# A minibinder against a Tissierellia phosphoesterase

The target is a phosphoesterase from Tissierellia. Its binding site combines a largely hydrophobic helical surface with loops carrying aromatic, polar and charged side chains. All structures and binding effects here are model predictions, and experiments might show something different.

Target sequence: MKIGIISDSHGAFGDFKKAYDFLEDADYILHLGDVLYHGPRNDLPDGYDPKSLAELIKNDDRFIFIKGNCDSEVDEMVTAKKIEDKYLLLEFDNFKFLLSHGHRKNINSEISGAESKGYDGFFYGHTHVKRLEKDKILVLNPGSTSIPKDCCKSFALYEDGTFYLYNLEDLSIIKLVKMAGEDE

Starting binder: GLVDYALKRLASYGGNQLNDQINFMFSFIAFFRLDSSRSKAVKAMEKKAKKLYKLRGMDDEDEEQDNKELTEEEQKILDEIKEDFKKIIKQ

In silico complex, binder last:
Amino acid sequence: MKIGIISDSHGAFGDFKKAYDFLEDADYILHLGDVLYHGPRNDLPDGYDPKSLAELIKNDDRFIFIKGNCDSEVDEMVTAKKIEDKYLLLEFDNFKFLLSHGHRKNINSEISGAESKGYDGFFYGHTHVKRLEKDKILVLNPGSTSIPKDCCKSFALYEDGTFYLYNLEDLSIIKLVKMAGEDE
Amino acid sequence: GLVDYALKRLASYGGNQLNDQINFMFSFIAFFRLDSSRSKAVKAMEKKAKKLYKLRGMDDEDEEQDNKELTEEEQKILDEIKEDFKKIIKQ
């Protein structure tokens, strides 16, 4: 199973397209929210072209979305994709992952909640700060493809039990974490 | 049409749907009405939206959970944003 994980693209088509092309053979692409609109609190990202981004998304059936704080029903109109759920539980490779944009509540409370329910991981976005770690469960934030609040633009990939964070600019691996299935 | 849809939808939002209203208006402009001849008007709208969010003390963690009624000042700014929106989309 190969899954792309992207967040907080905010309408920056060129940056998104670079990650998208890298993910051409992925089975699914998860978008953790804030897909098209930059938001009144953010500067306009370089290469802002939400029409081209919406058209790319509309023509690809691999996308699964959760709603971010800058998303609206217009996003569903122009992409022809459903974006209503605040939380999404996905099961793949016998793992259960809880997805949220991360703008609703304290992130540590969300992680603790997922742990107590026996989920294998929690994915979120919103902060524009990448995170990939595993203590009791996997915690992933792919960062922003366009307007990072940390060192660099980024996205994530899951492939056959391993999570990767990629630097968008040079497509290098920033970090990887394996799910702990093989040494048991 | 699209303009009639947008005006009816905007009128249907409740007072506790501030963020949804703001996102709807700006997303609608971004896809259906934004061009170079209106960029100054949209920037003025964005400035008003930033002021409104600052007055409410909304940050990323509390945005979706804010159940406070709008103050008179906040409602006035929101009404100004809506009037700007209506002018932009009717062109």
């Amino acid at each position: 199973m190969k899954i792309g994980i992207i967040s907080d693209s905010h309408g920056a088509f060129g940056d998104f397209k670079k990650a998208y092309d890298f993910l051409e053979d992925a089975d699914y692409i998860l978008h953790l929210g804030d897909v098209l609109y930059h938001g009144p609190r953010n500067d306009l990202p370089d290469g802002y072209d939400p029409k081209s981004l919406a058209e790319l998304i509309k023509n690809d059936d691999r996308f699964i979305f959760i709603k971010g704080n800058c998303d609206s029903e217009v996003d569903e109109m122009v992409t022809a994709k459903k974006i209503e759920d605040k939380y999404l539980l996905l099961e793949f490779d016998n793992f259960k992952f809880l997805l949220s944009h991360g703008h609703r509540k304290n992130i540590n409370s969300e992680i603790s909640g997922a742990e107590s329910k026996g989920y294998d991981g929690f994915f979120y976005g919103h902060t524009h700060v990448k995170r990939l770690e595993k203590d009791k469960i996997l915690v992933l934030n792919p960062g922003s493809t366009s307007i990072p609040k940390d060192c660099c633009k980024s996205f994530a990939l899951y492939e056959d039990g391993t999570f990767y964070l990629y630097n968008l600019e040079d497509l290098s691996i920033i970090k990887l974490v394996k799910m702990a299935g093989e040494d048991e | 049409g699209l303009v009639d849809y947008a005006l009816k939808r905007l009128a249907s939002y409740g007072g506790n749907q501030l963020n949804d209203q703001i996102n709807f208006m700006f997303s609608f402009i971004a896809f259906f009405r934004l061009d170079s001849s209106r960029s100054k008007a949209v920037k003025a709208m964005e400035k008003k939206a930033k002021k409104l969010y600052k007055l409410r003390g909304m940050d990323d963690e509390d945005e979706e959970q804010d159940n406070k009624e709008l103050t008179e000042e906040e409602q006035k700014i929101l009404d100004e944003i809506k009037e700007d929106f209506k002018k932009i989309i009717k062109q």

The binder's helix 2 lies across the site, with Asn19 and Asn23 hydrogen bonding to target backbone and several phenylalanines covering nonpolar surface. Helix 1 meets target Glu73, and helix 3 rests on target Pro40. Each design is compared with its parent, the best binder up to that point.

## The binder's acidic loop and the surface around target Glu73

The first design, E61L, is predicted to bind about as well as the parent and is not kept. Binder Glu61, in the acidic loop after helix 3, only grazes target His103 and His126, and leucine is just as marginal against Arg41 and His103. A hydrophobic side chain probably finds little to bury here.

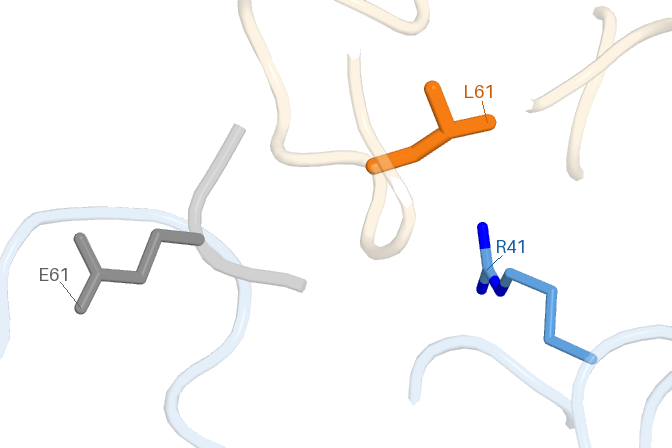
E61L near target Arg41, with the old binder overlaid on the new pose, the old side chain gray, the new one orange and target residues blue. Dashes in these pictures mark polar contacts in a single prediction; some don't hold up in repeat predictions, and the text doesn't count them.

With F28Y+D59A, the modelled interface is about as good as before, and the parent stays. Either ring at position 28 of helix 2 merely brushes target Val74. Alanine removes loop residue Asp59's faint contact with target Arg41, and binder Ala49 comes off target Pro40. Neither mutated side chain appears to contribute much.

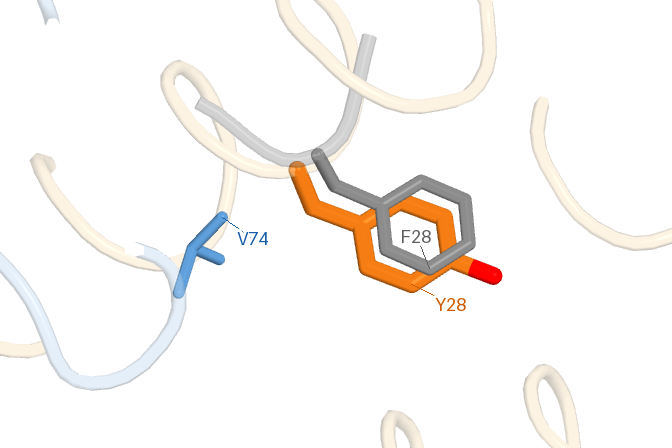
F28Y beside target Val74.

R9N comes out level in the prediction and is set aside. Arg9, on binder helix 1, lies against target Glu73 and forms a salt bridge with it, whereas the short, neutral asparagine hardly reaches it. Binder Tyr5 and Phe24 also lose their contacts with Glu73, and binder Glu46 its hydrogen bond to target His38. These interactions seem dispensable, perhaps because water competes well for the polar groups.

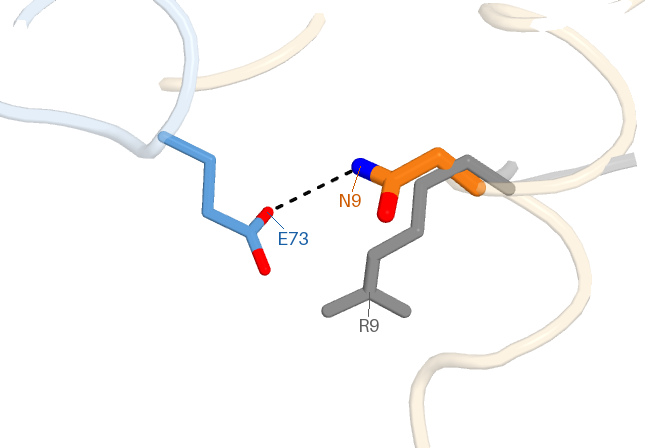
R9N beside target Glu73.

S27W+K50Y is predicted to bind worse and is dropped. In the parent, Ser27 on helix 2 hydrogen bonds to target Ser72 and touches Val74, while Lys50 on helix 3 leans on target Pro40. The mutant cannot be placed reliably, so its contacts are unknown. Tryptophan may be too large for the serine's space, but either mutation could be responsible.

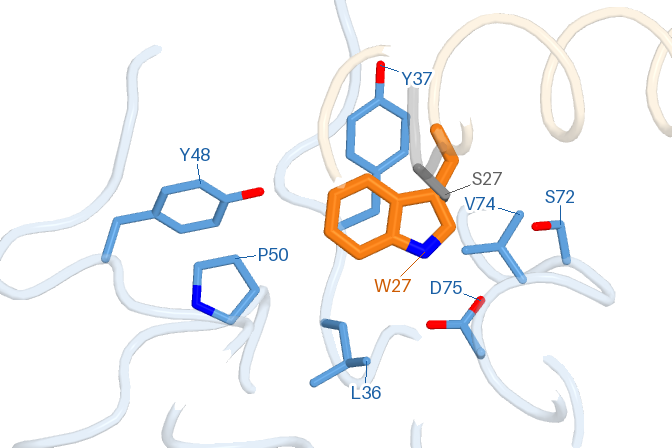
S27W, in an uncertain pose, among target Leu36, Tyr37, Tyr48, Ser72, Val74 and Asp75.

R9Y leaves predicted binding essentially unchanged, so Arg9 remains. The tyrosine still rests against target Glu73 but cannot form the salt bridge, and binder Tyr5 and Phe24 again let go of that glutamate. As with asparagine, losing the charge appears to cost little.

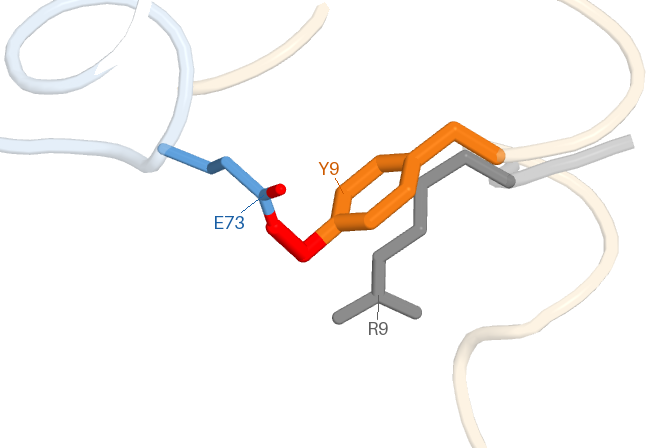
R9Y beside target Glu73.

## Helix 2 and the binder's loops

F31L is predicted to stabilize the complex and becomes the parent. Binder Phe31, on helix 2, sits among target Leu36, Pro50, Lys51, Ala54, Val74 and Val78. Leucine keeps this packing except at Ala54 and gives up a backbone hydrogen bond to Lys51, while neighbouring binder Phe32 gains contact with target Val74. The smaller, branched side chain may let the helix settle more comfortably on this mostly nonpolar patch.

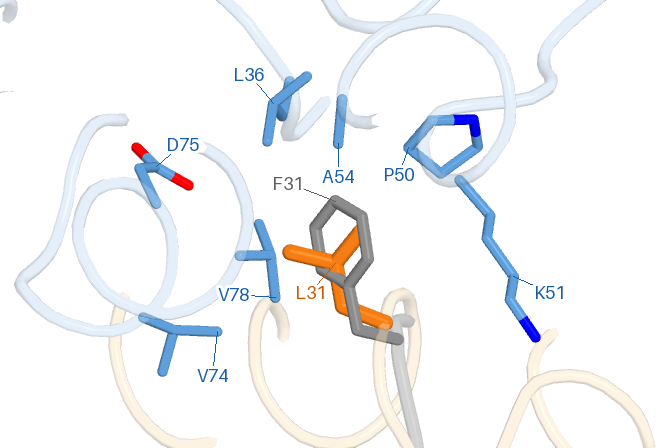
F31L among target Leu36, Pro50, Lys51, Ala54, Val74 and Val78.

With N19M+E61G, the modelled interface improves, and both mutations are carried forward. On helix 2, Asn19's hydrogen bond to the backbone of target Asn69 gives way to methionine packing against the same residue. Binder position 61 only skims target His103, before and after. Methionine may bury more surface, and glycine may free the loop to adopt other conformations, but their effects cannot be separated.

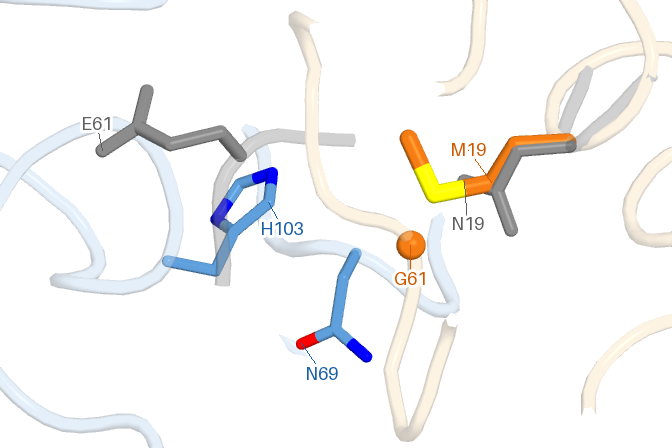
N19M+E61G with target Asn69 and His103, the old binder overlaid on the new pose.

S37Y+D62S comes out ahead in the prediction and is adopted. Binder Ser37, in the loop after helix 2, has no lasting contact with the target. The tyrosine reaches target His38, Leu44 and Tyr48 and hydrogen bonds to His38, while binder position 62 stays peripheral near target His103. Elsewhere, binder Asn23 gains contact with the target's own Tyr37, and binder Ser27 loses its hydrogen bond to target Ser72. The new ring, covering surface that serine cannot reach, is the likelier cause, though it is never tested alone.

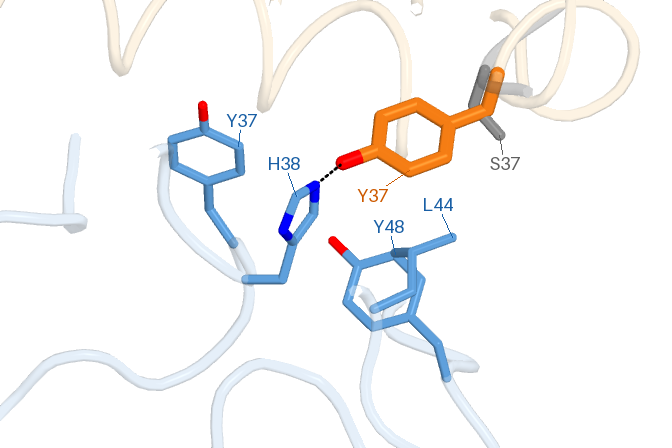
The binder's S37Y with target Tyr37, His38, Leu44 and Tyr48.

## The contact face of helix 2

N23Y+D60H is predicted to bind far worse and is discarded. Binder Asn23 fits against target Tyr37, Cys70 and Asp71, hydrogen bonding to the backbone of Asn69 and Asp71. Tyrosine touches target Tyr37, Pro40, Asn69 and Cys70 but makes neither bond. Binder Met19, Leu31 and Glu46 also lose contacts with target Asn69, Lys51 and His38, respectively. Since loop position 60 hardly meets the target in either form, the probable cause is a bulky ring replacing an amide well matched to the target's backbone.

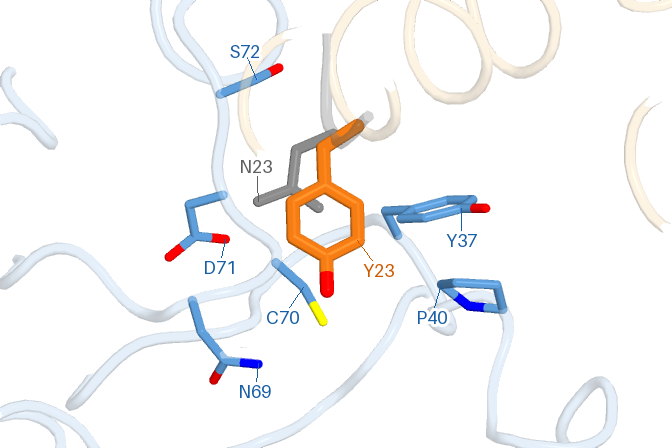
N23Y among target Tyr37, Pro40, Asn69, Cys70, Asp71 and Ser72.

Under L31F+D59Y, the modelled interface deteriorates, so the parent stands. The restored phenylalanine regains target Ala54 but loses Val74, and binder Asn23 parts from target Tyr37. Binder position 59 bonds to target Arg41 through its backbone with either side chain. The result agrees with the earlier preference for leucine over phenylalanine, although D59Y may contribute.

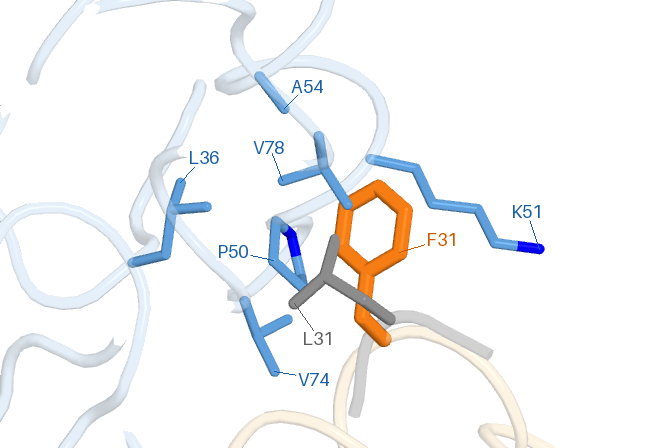
L31F among target Leu36, Pro50, Lys51, Ala54, Val74 and Val78.

S27H is predicted to destabilize the complex severely and is rejected. Binder Ser27 now touches just target Val74. Histidine adds packing against target Tyr37 and Asp71 and hydrogen bonds to Asp75 and the Cys70 backbone, while binder Asn23 loses target Tyr37. Extra contacts need not be favorable: a polar ring here may crowd the interface and be costly to strip of water. Together with the tryptophan design, this suggests that position 27 should stay small.

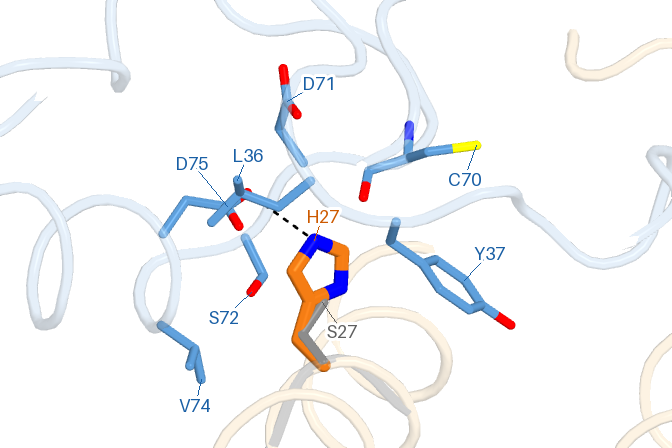
S27H among target Tyr37, Cys70, Asp71, Ser72, Val74 and Asp75.

N23Q+L31E ties with the parent in the prediction and is not retained. Binder Gln23 still bonds to target backbone, now at His38 and Cys70 instead of Asn69 and Asp71. Binder Glu31 loses target Pro50 but keeps Val74 and Val78, adding a salt bridge to Lys51 and a hydrogen bond to target Tyr37. Nearby helix 2 contacts shift too, with Phe26 moving from target Tyr37 to Pro40. Polar partners at the rim of the patch may compensate for introducing a charge, at least in this pairing.

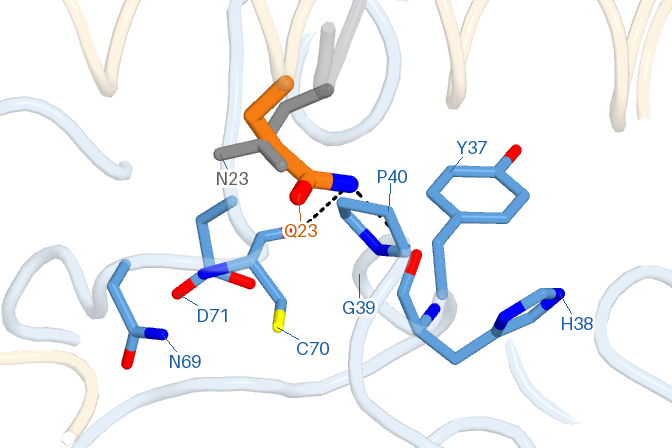
N23Q among target Tyr37, His38, Pro40, Asn69, Cys70 and Asp71.

## Helix 1 and the edge at target His103

R9K+E63D makes no appreciable difference to predicted binding, and the parent is kept. Lysine preserves Arg9's packing and salt bridge with target Glu73. Binder Glu63, in the acidic loop, by now engages target His103 and pairs with Arg104. Aspartate does much the same but loses a backbone-to-backbone hydrogen bond with His103. Both mutations conserve charge, and the scattered gains and losses elsewhere seem to balance.

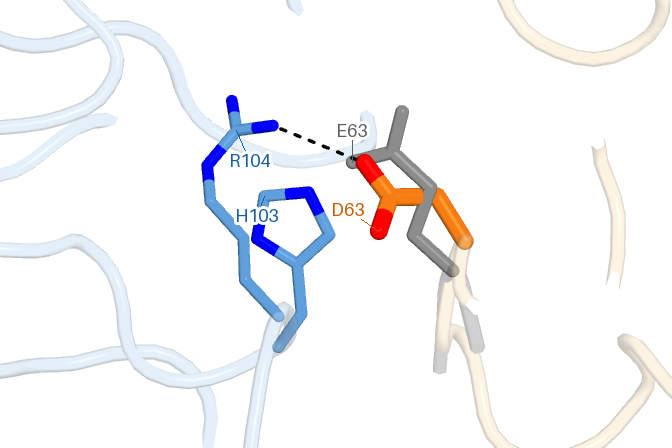
E63D beside target His103 and Arg104.

L7I+E63D is predicted to bind better and takes over as parent. Position 7 on helix 1 has no persistent target contact as either residue, and Asp63 holds target His103 and Arg104 as in the previous design. Binder Ala30 again gains target Tyr48, while binder Asp59 loses its backbone bond to target Arg41. The contacts do not explain the improvement. Isoleucine might adjust the binder's internal packing, or R9K might have masked a benefit of E63D.

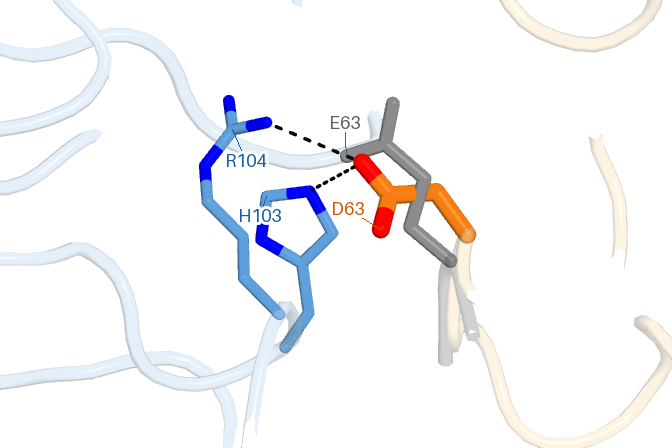
E63D, from L7I+E63D, beside target His103 and Arg104.

R9K+M19Y comes out behind in the prediction and is not kept. Binder Lys9 maintains the salt bridge to target Glu73, and Tyr19 lies against target Asn69 as methionine does. The losses are elsewhere: binder Phe24 leaves target Glu73, and binder Leu31 leaves target Leu36. Given how tolerant position 9 has been, the rigid ring at 19 is the stronger suspect, though that remains an inference.

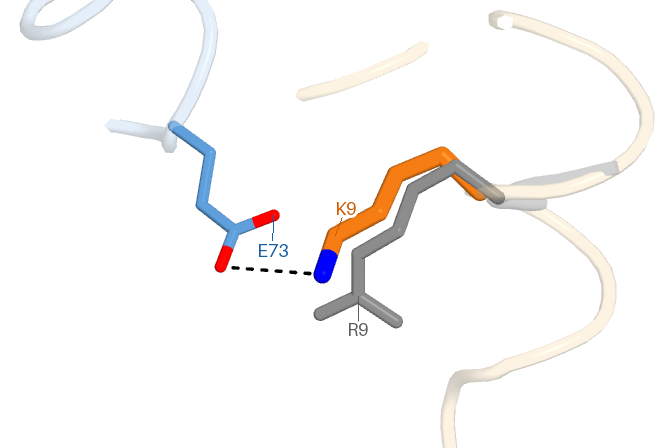
R9K beside target Glu73.

## The whole interface

The best design carries L7I+N19M+F31L+S37Y+E61G+D62S+E63D. It is predicted to bind far better than the starting binder, and its interface is modelled with confidence.

Final binder: GLVDYAIKRLASYGGNQLMDQINFMFSFIALFRLDSYRSKAVKAMEKKAKKLYKLRGMDDGSDEQDNKELTEEEQKILDEIKEDFKKIIKQ

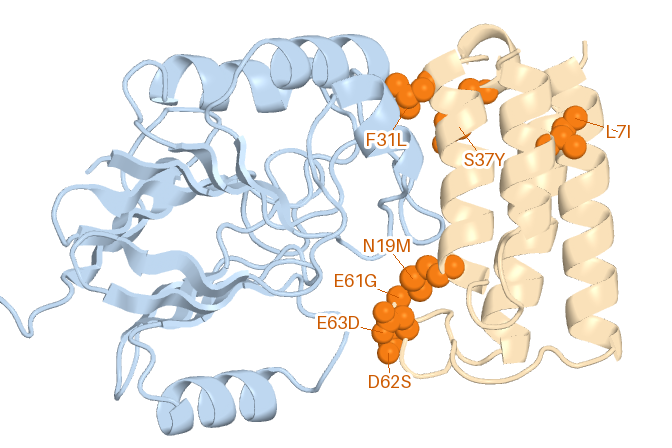
The final complex, with the target pale blue, the binder pale orange and side chains that differ from the start as orange spheres.

The predictions favor a helix 2 that fits closely against the target. That means an amide at position 23 to hydrogen bond with target backbone, a small residue at 27 beside target Val74, and leucine rather than phenylalanine at 31 on the patch around target Pro50 and Val78. Glutamate at 31 is tolerated alongside Gln23.

Around this core, the favored binder has a flexible methionine at 19 against target Asn69, a tyrosine at 37 reaching target His38, Leu44 and Tyr48, glycine at 61, and an acid at 63 facing target His103 and Arg104. Each of these mutations arrives with a partner, so its individual worth is uncertain. The salt bridge from binder position 9 to target Glu73 appears optional. What the predictions chiefly discourage is introducing bulky rings at binder positions 19, 23 and 27, especially the last two, even when those rings make new contacts.